The target was an EfeO-type cupredoxin-like domain-containing protein from Candidatus Woykebacteria, or possibly one domain of it.

Target sequence: MDNPTVGEKIEAPLAETNVTIQNYAYTPASIEVKKGTAVRFTNLDKTGHTVTADDGSFDTPLFSDGESQTITFNQIGEFPYYCRPHSYMKGKVIVVE

Starting binder, an 81-residue minibinder: SSKKNLGGYEVDMDKLSEEQRKAVIKLANAADMEPEMVLLLFIIAGEKITKRMVRQVLEEGDEESHRKIVKRLKAKAKARQ

A model of the two together, with the target as the first chain:
Amino acid sequence: MDNPTVGEKIEAPLAETNVTIQNYAYTPASIEVKKGTAVRFTNLDKTGHTVTADDGSFDTPLFSDGESQTITFNQIGEFPYYCRPHSYMKGKVIVVE
Amino acid sequence: SSKKNLGGYEVDMDKLSEEQRKAVIKLANAADMEPEMVLLLFIIAGEKITKRMVRQVLEEGDEESHRKIVKRLKAKAKARQ
């Protein structure tokens, strides 16, 4: 009689989230992450983009094609953001427990 | 607001419908231009972004057809300046 071994914890996948910037858009445009999650924004457009919070809580420098910027979200809430030179580019991070 | 003053023209991507904005961005990518510059070409050329144009760009055309549209707009805008 074969029983599976019990007691080994199955860990959830790492809460690692990537957002792609391409064609003047953030993809996904809205994400939900746990508090403490690092979100990596990778720019695939030739032109520079930023990730700039509506409320001013974060503001990356311009980063170019192939570059990434990482933002760690340590506060629960909703964080809409945009691109400074292209303000019609909008995204949002929803941070939960 | 995305309102910009470019060469004495008011250019605002937020005044476009979502479909018009997507079409302008697709044209811009094909021509390696900023979307605001493509919108400026439409304005100077006096050419409206019609539903037919949007369909041609989003549903029917390929990258080469998009580059041809931008080339035509550039020529028309230049002729009107």

The site lay in the target's loops, at Asn23, Tyr24, Pro85, His86, Ser87 and Tyr88. All structures and outcomes here were predicted, not measured, and real binding may differ. Each mutant was built on and compared with the reference, the best design up to that point. The first reference was the starting binder, which the model could not place reliably, so its residues had no assignable contacts.

The first mutant changed arginine 21 to methionine and isoleucine 25 to leucine in the first helix, and loop glutamate 34 to leucine. It ranked worse. Removing these charges left the placement just as unsettled.

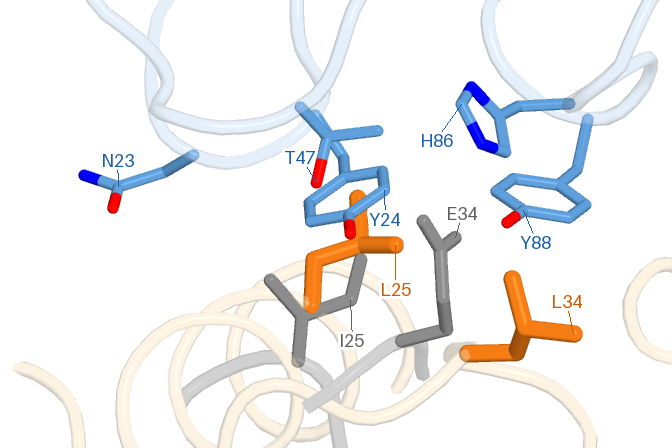
Glutamate 34 to leucine and isoleucine 25 to leucine near target Asn23, Tyr24 and His86, with old side chains gray, new ones orange and target residues blue. In every panel, a dashed line is a polar contact in that particular model; the description keeps to bonds found in a majority of the models.

Loop aspartate 32 to glutamate was paired with glutamate 36 to leucine in the second helix. The predicted effect was negative, and there was no dependable interface to explain why.

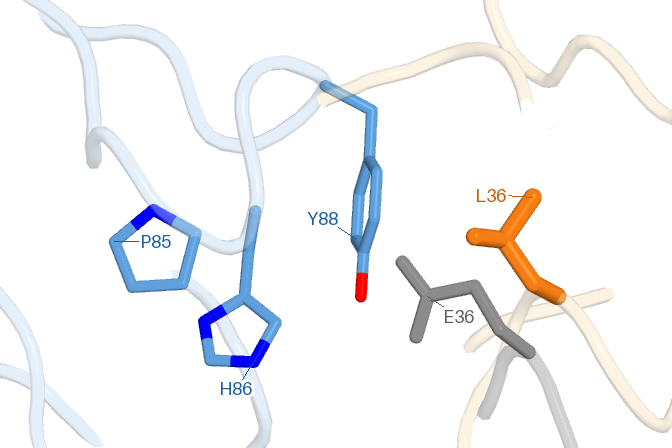
Glutamate 36 to leucine, with target Pro85, His86 and Tyr88.

Next came serine 2 to arginine in the N-terminal loop, asparagine 29 to serine in the first helix, and glutamate 36 to valine. By the model, this mutant was less likely to bind. Its position on the target remained uncertain.

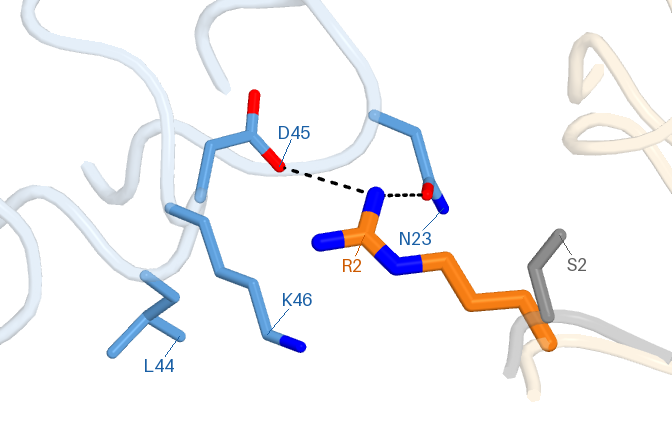
Serine 2 to arginine, with target Asn23, Leu44, Asp45 and Lys46, and the old binder overlaid on the new pose.

Aspartate 32 to serine, glutamate 34 to aspartate and proline 35 to arginine altered the approach to the second helix and its beginning. Together they were expected to hurt. No trustworthy contacts emerged to suggest a cause.

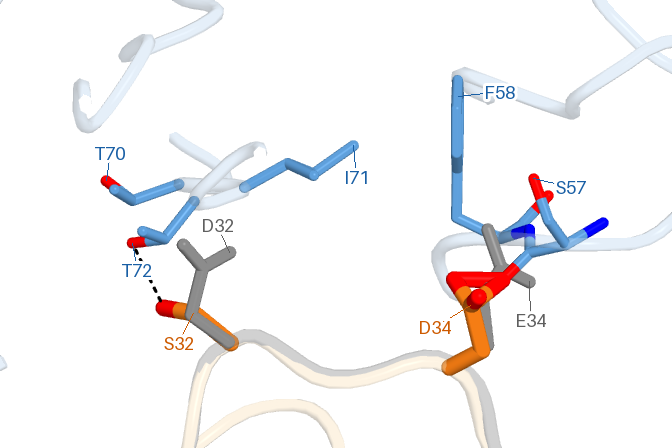
Glutamate 34 to aspartate and aspartate 32 to serine, with target Ser57, Phe58 and Thr70 to Thr72, and the old binder overlaid on the new pose.

Glutamate 34 to aspartate was then combined with serine 2 to lysine and, in the fourth helix, histidine 66 to tyrosine. The mutant ranked worse and, like the reference, had no settled place on the target.

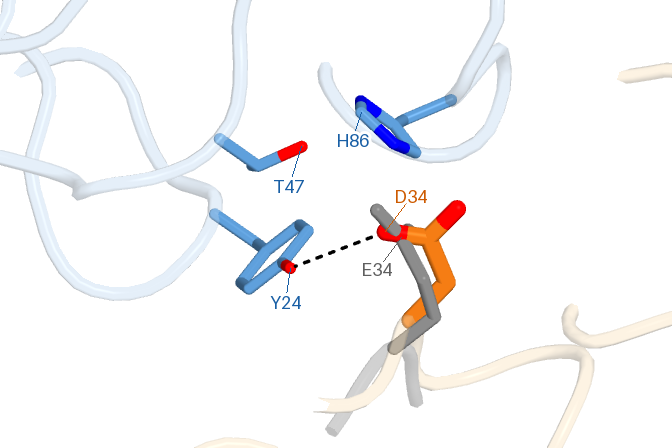
Glutamate 34 to aspartate, with target Tyr24, Thr47 and His86.

Another mutant carried aspartate 32 to glutamine and glutamate 36 to leucine. These replacements were predicted to weaken binding. With either glutamate or glutamine at 32, Leu36 had not produced a defined interface.

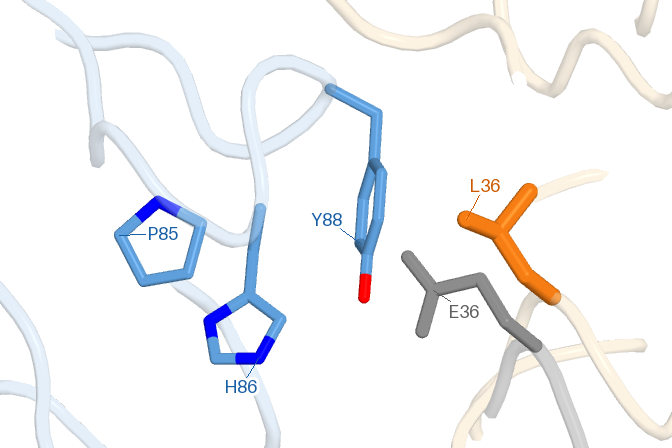
Glutamate 36 to leucine, alongside target Pro85, His86 and Tyr88.

Two loop replacements followed, serine 2 to glycine and methionine 13 to tyrosine. Their predicted effect was negative. The docking stayed ambiguous, and the starting binder remained the reference.

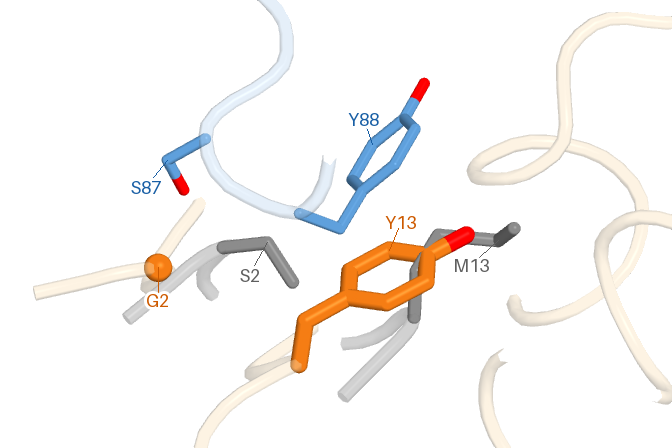
Serine 2 to glycine and methionine 13 to tyrosine, with target Ser87 and Tyr88.

Isoleucine 25 to valine, glutamate 34 to aspartate and glutamate 36 to aspartate each shortened a side chain by one carbon. This mutant ranked far better and became the reference. The binder now had a defined position: Val25 rested against target Asn23 and Tyr24, Asp34 hydrogen-bonded to His86, and Asp36 grazed Pro85 and Tyr88. Shorter side chains may have let the binder approach the loops closely while keeping a carboxylate to accept a hydrogen bond from the histidine. Asp34 had already appeared in two poorer mutants, so the gain could be assigned only to the combination.

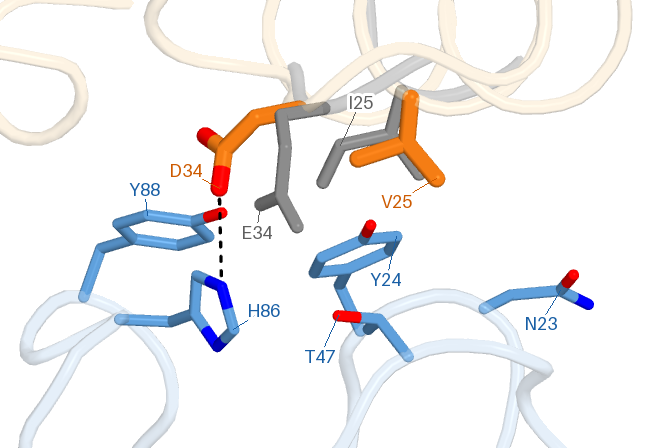
Glutamate 34 to aspartate and isoleucine 25 to valine, with target Asn23, Tyr24, His86 and Tyr88.

Asparagine 5 to arginine, in the first strand, was tried with arginine 21 to phenylalanine. Asn5 had made no consistent target contact, and Arg21 had only brushed target Tyr88. The mutant was much less likely to bind, by the model. The defined placement was lost, which those slight contacts did not explain.

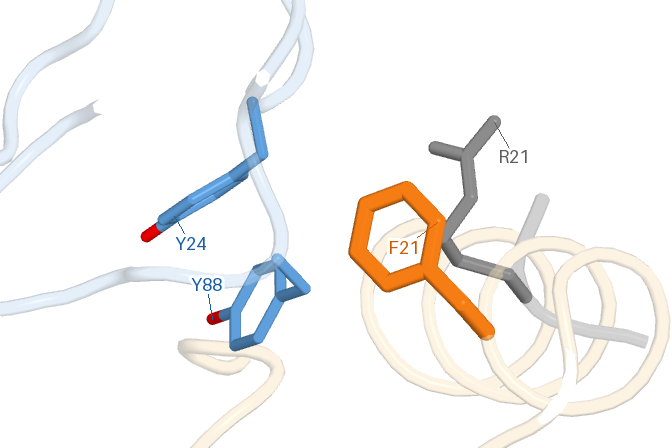
Arginine 21 to phenylalanine, with target Tyr24 and Tyr88.

Aspartate 14 to leucine and proline 35 to glutamate replaced a loop residue lying against target Tyr88 and a helix residue lying against Tyr24. The predicted effect was strongly negative, and the binder could no longer be placed reliably. Proline can both stack on an aromatic ring and steady the start of a helix, so its loss was a plausible cause, though Leu14 may have contributed.

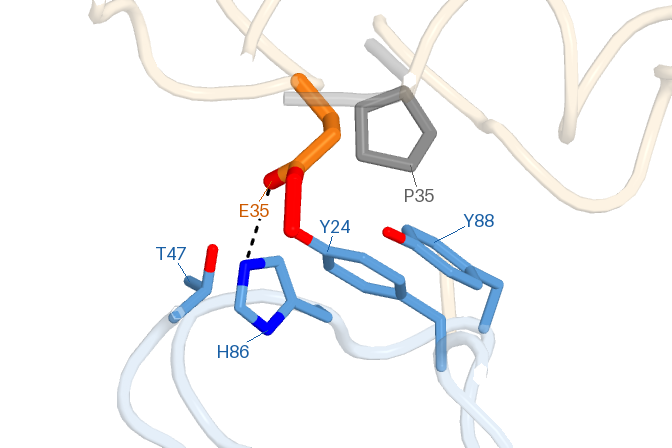
Proline 35 to glutamate, with target Tyr24, Thr47, His86 and Tyr88.

The next replacements were serine 2 to methionine, aspartate 14 to tyrosine and aspartate 36 to isoleucine. Ser2 had made a backbone hydrogen bond to target Ser87 and, like Asp14, had leaned on Tyr88, while Asp36 had grazed Pro85 and Tyr88. The mutant ranked far worse.

The binder shifted, leaving Met2 just reaching target Lys90 and Tyr14 skimming Tyr88, Met89 and Lys90. Ile36 settled against Tyr88, and Asp34 gained a hydrogen bond to it. However, the hydrogen bonds from binder Ser1 to Ser87, Lys4 to the Pro85 backbone and Asn29 to Asn23 were lost. The bulkier side chains probably pushed these polar partners out of alignment.

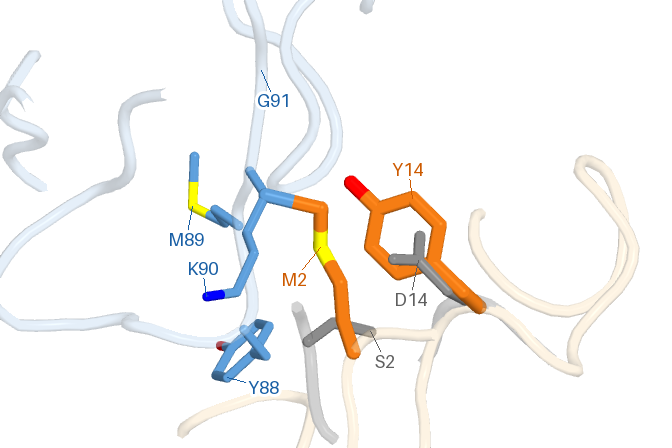
Aspartate 14 to tyrosine and serine 2 to methionine, with target Tyr88 to Gly91, and the old binder overlaid on the new pose.

Loop glycine 7 to lysine was paired with arginine 21 to phenylalanine. Gly7 had no regular contact with the target, and Arg21 lay at the edge of target Tyr88. The pair was predicted to strengthen binding, and this mutant became the reference. Phe21 nestled against both Tyr24 and Tyr88, Lys7 made no lasting contact, and Ser2 lost its backbone hydrogen bond to Ser87. A nonpolar ring seemed well suited to the two tyrosines. Yet Phe21 had fared very poorly alongside Arg5, so the accompanying replacement mattered: Arg5 may have been disruptive, Lys7 helpful, or both.

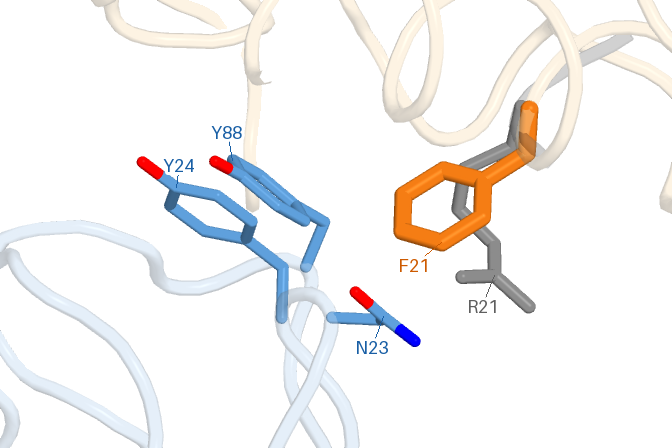
Arginine 21 to phenylalanine, with target Asn23, Tyr24 and Tyr88.

Lysine 4 to methionine, in the first strand, came with aspartate 14 to glutamate. Lys4 had hydrogen-bonded to the backbone of target Pro85, while Asp14 now only skirted Tyr88 and Lys90. This was expected to hurt badly. Glu14 formed a salt bridge with Lys90, but Met4 had no persistent target contact. Methionine's side chain cannot donate a hydrogen bond to a backbone carbonyl, and the new salt bridge apparently did not make up for that loss.

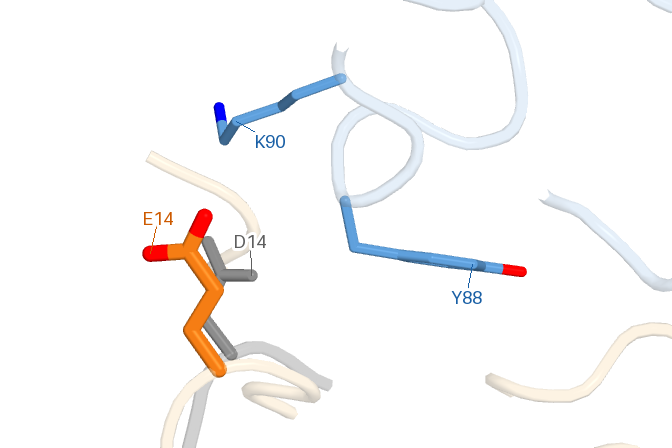
Aspartate 14 to glutamate, with target Tyr88 and Lys90.

Phenylalanine 21 to leucine was combined with aspartate 34 to tyrosine. Phe21 had bridged the two target tyrosines, and in this reference Asp34 touched Tyr24 and His86 only lightly. The mutant ranked far worse and had no reliable placement. Leucine may have covered the tyrosines less well, or Tyr34 may have been too large for the space by His86.

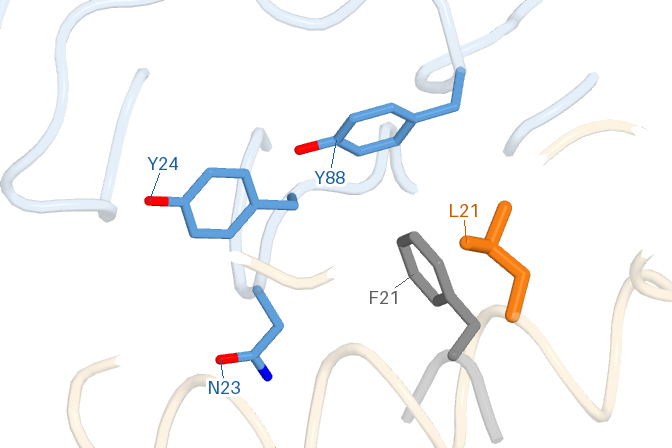
Phenylalanine 21 to leucine, with target Asn23, Tyr24 and Tyr88.

Serine 2 to alanine, aspartate 14 to tyrosine and phenylalanine 21 to leucine changed three neighbors of target Tyr88. Ser2 and Phe21 had rested against it, Phe21 also against Tyr24, and Asp14 had brushed it and Lys90. Binding was predicted to weaken greatly, and the docking became uncertain. Leu21 and Tyr14 had each now appeared in two much poorer mutants, which cast suspicion on both without isolating either.

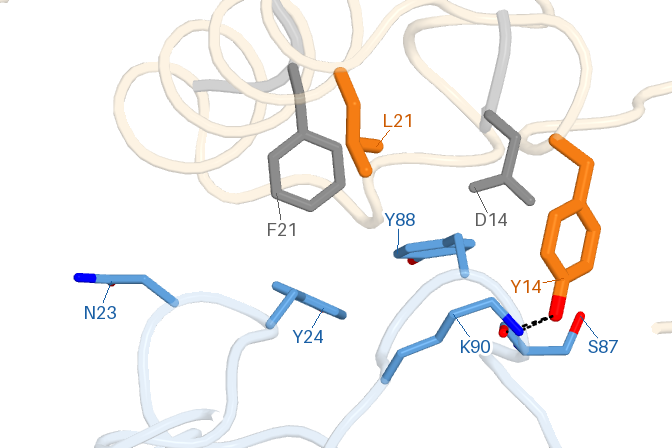
Aspartate 14 to tyrosine and phenylalanine 21 to leucine, with target Tyr24, Ser87, Tyr88 and Lys90.

Three loop replacements were made together: aspartate 14 to serine, lysine 15 to glutamate and aspartate 62 to serine. Of the old residues, only Asp14 had regularly reached the target, lightly touching Tyr88 and Lys90. The predicted effect was positive, and the mutant became the reference. Ser14 just grazed Tyr88, while Glu15 and Ser62 formed no steady contacts. The contacts did not account for the gain, which may have come from the binder's own loop shape or charge distribution.

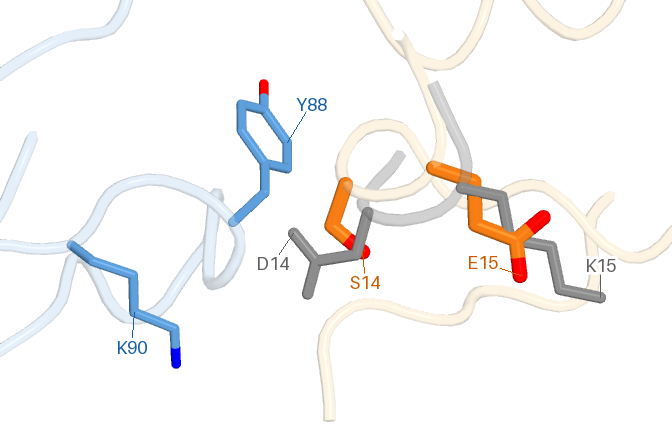
Aspartate 14 to serine and lysine 15 to glutamate, with target Tyr88 and Lys90.

Serine 2 to phenylalanine and phenylalanine 21 to tyrosine enlarged two residues that sat against target Tyr88, the second also against Tyr24. By the model, the mutant was far less likely to bind. It lost its defined position, perhaps because a ring at 2 crowded Tyr88 or the added hydroxyl at 21 fitted poorly.

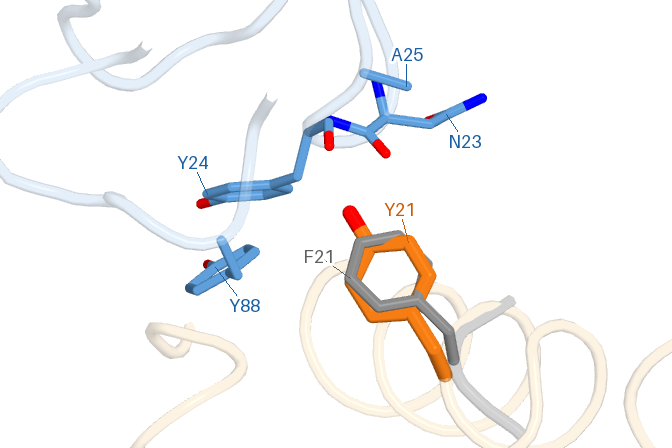
Phenylalanine 21 to tyrosine, with target Asn23, Tyr24, Ala25 and Tyr88, and the mutant overlaid on the earlier design's pose.

Methionine 13 to phenylalanine was paired with serine 14 to alanine. Met13 had lain against target Tyr88, which Ser14 only brushed. The mutant ranked far worse, and the model could not place it with confidence. A rigid ring may have been unable to adapt to Tyr88 as methionine did, although the loss of the serine hydroxyl could also have mattered.

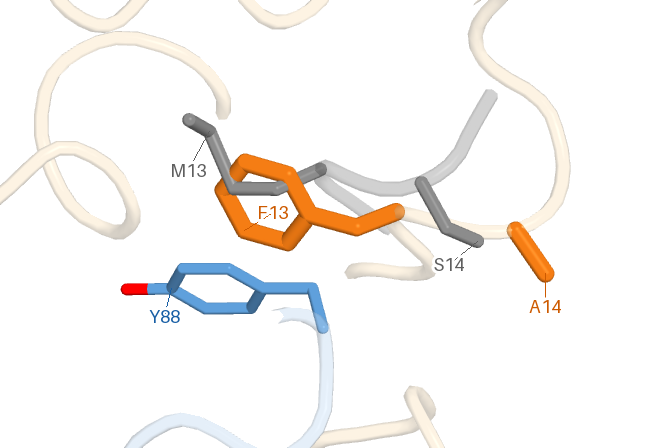
Methionine 13 to phenylalanine and serine 14 to alanine, with target Tyr88.

The best design was therefore the reference carrying Lys7, Ser14, Glu15, Phe21, Val25, Asp34, Asp36 and Ser62. It ranked far better than the starting binder and had a confidently predicted interface.

Final sequence: SSKKNLKGYEVDMSELSEEQFKAVVKLANAADMDPDMVLLLFIIAGEKITKRMVRQVLEEGSEESHRKIVKRLKAKAKARQ

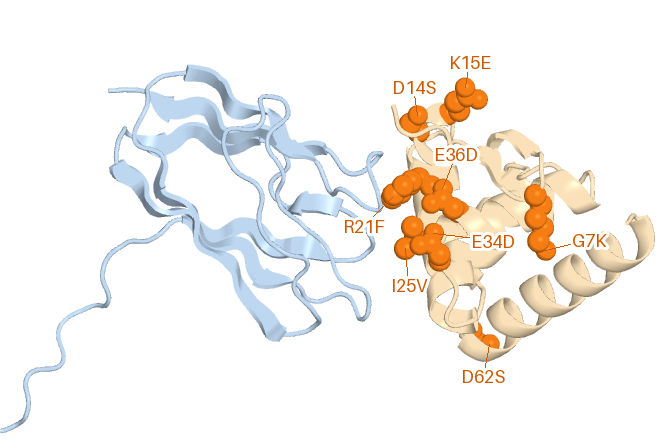
The whole final complex, with the target pale blue, the binder pale orange and the side chains that differ from the start as orange spheres.

The predictions favored a binder that fitted closely around target Tyr24 and Tyr88. An unsubstituted aromatic ring, binder Phe21, spanned both. Compact Val25 and Pro35 lay against Tyr24, with Val25 also meeting Asn23, while small Ser2 and flexible Met13 lay against Tyr88. Hydrogen bonds framed this packing: the binder's Ser1 made a backbone bond to Ser87, the long donor Lys4 reached the Pro85 backbone, the amide of Asn29 met Asn23, and the short acidic Asp34 met His86.

Since replacements always came in groups, the preferences at single positions remained inferences. The model's results argued against added bulk at binder positions 2, 13 and 14, hydrophobic residues at 36, leucine or tyrosine at 21, and giving up Lys4, Asp34 or Pro35. They favored keeping short side chains at 25, 34 and 36, and preserving the surrounding hydrogen bonds over reaching for new contacts with target Lys90.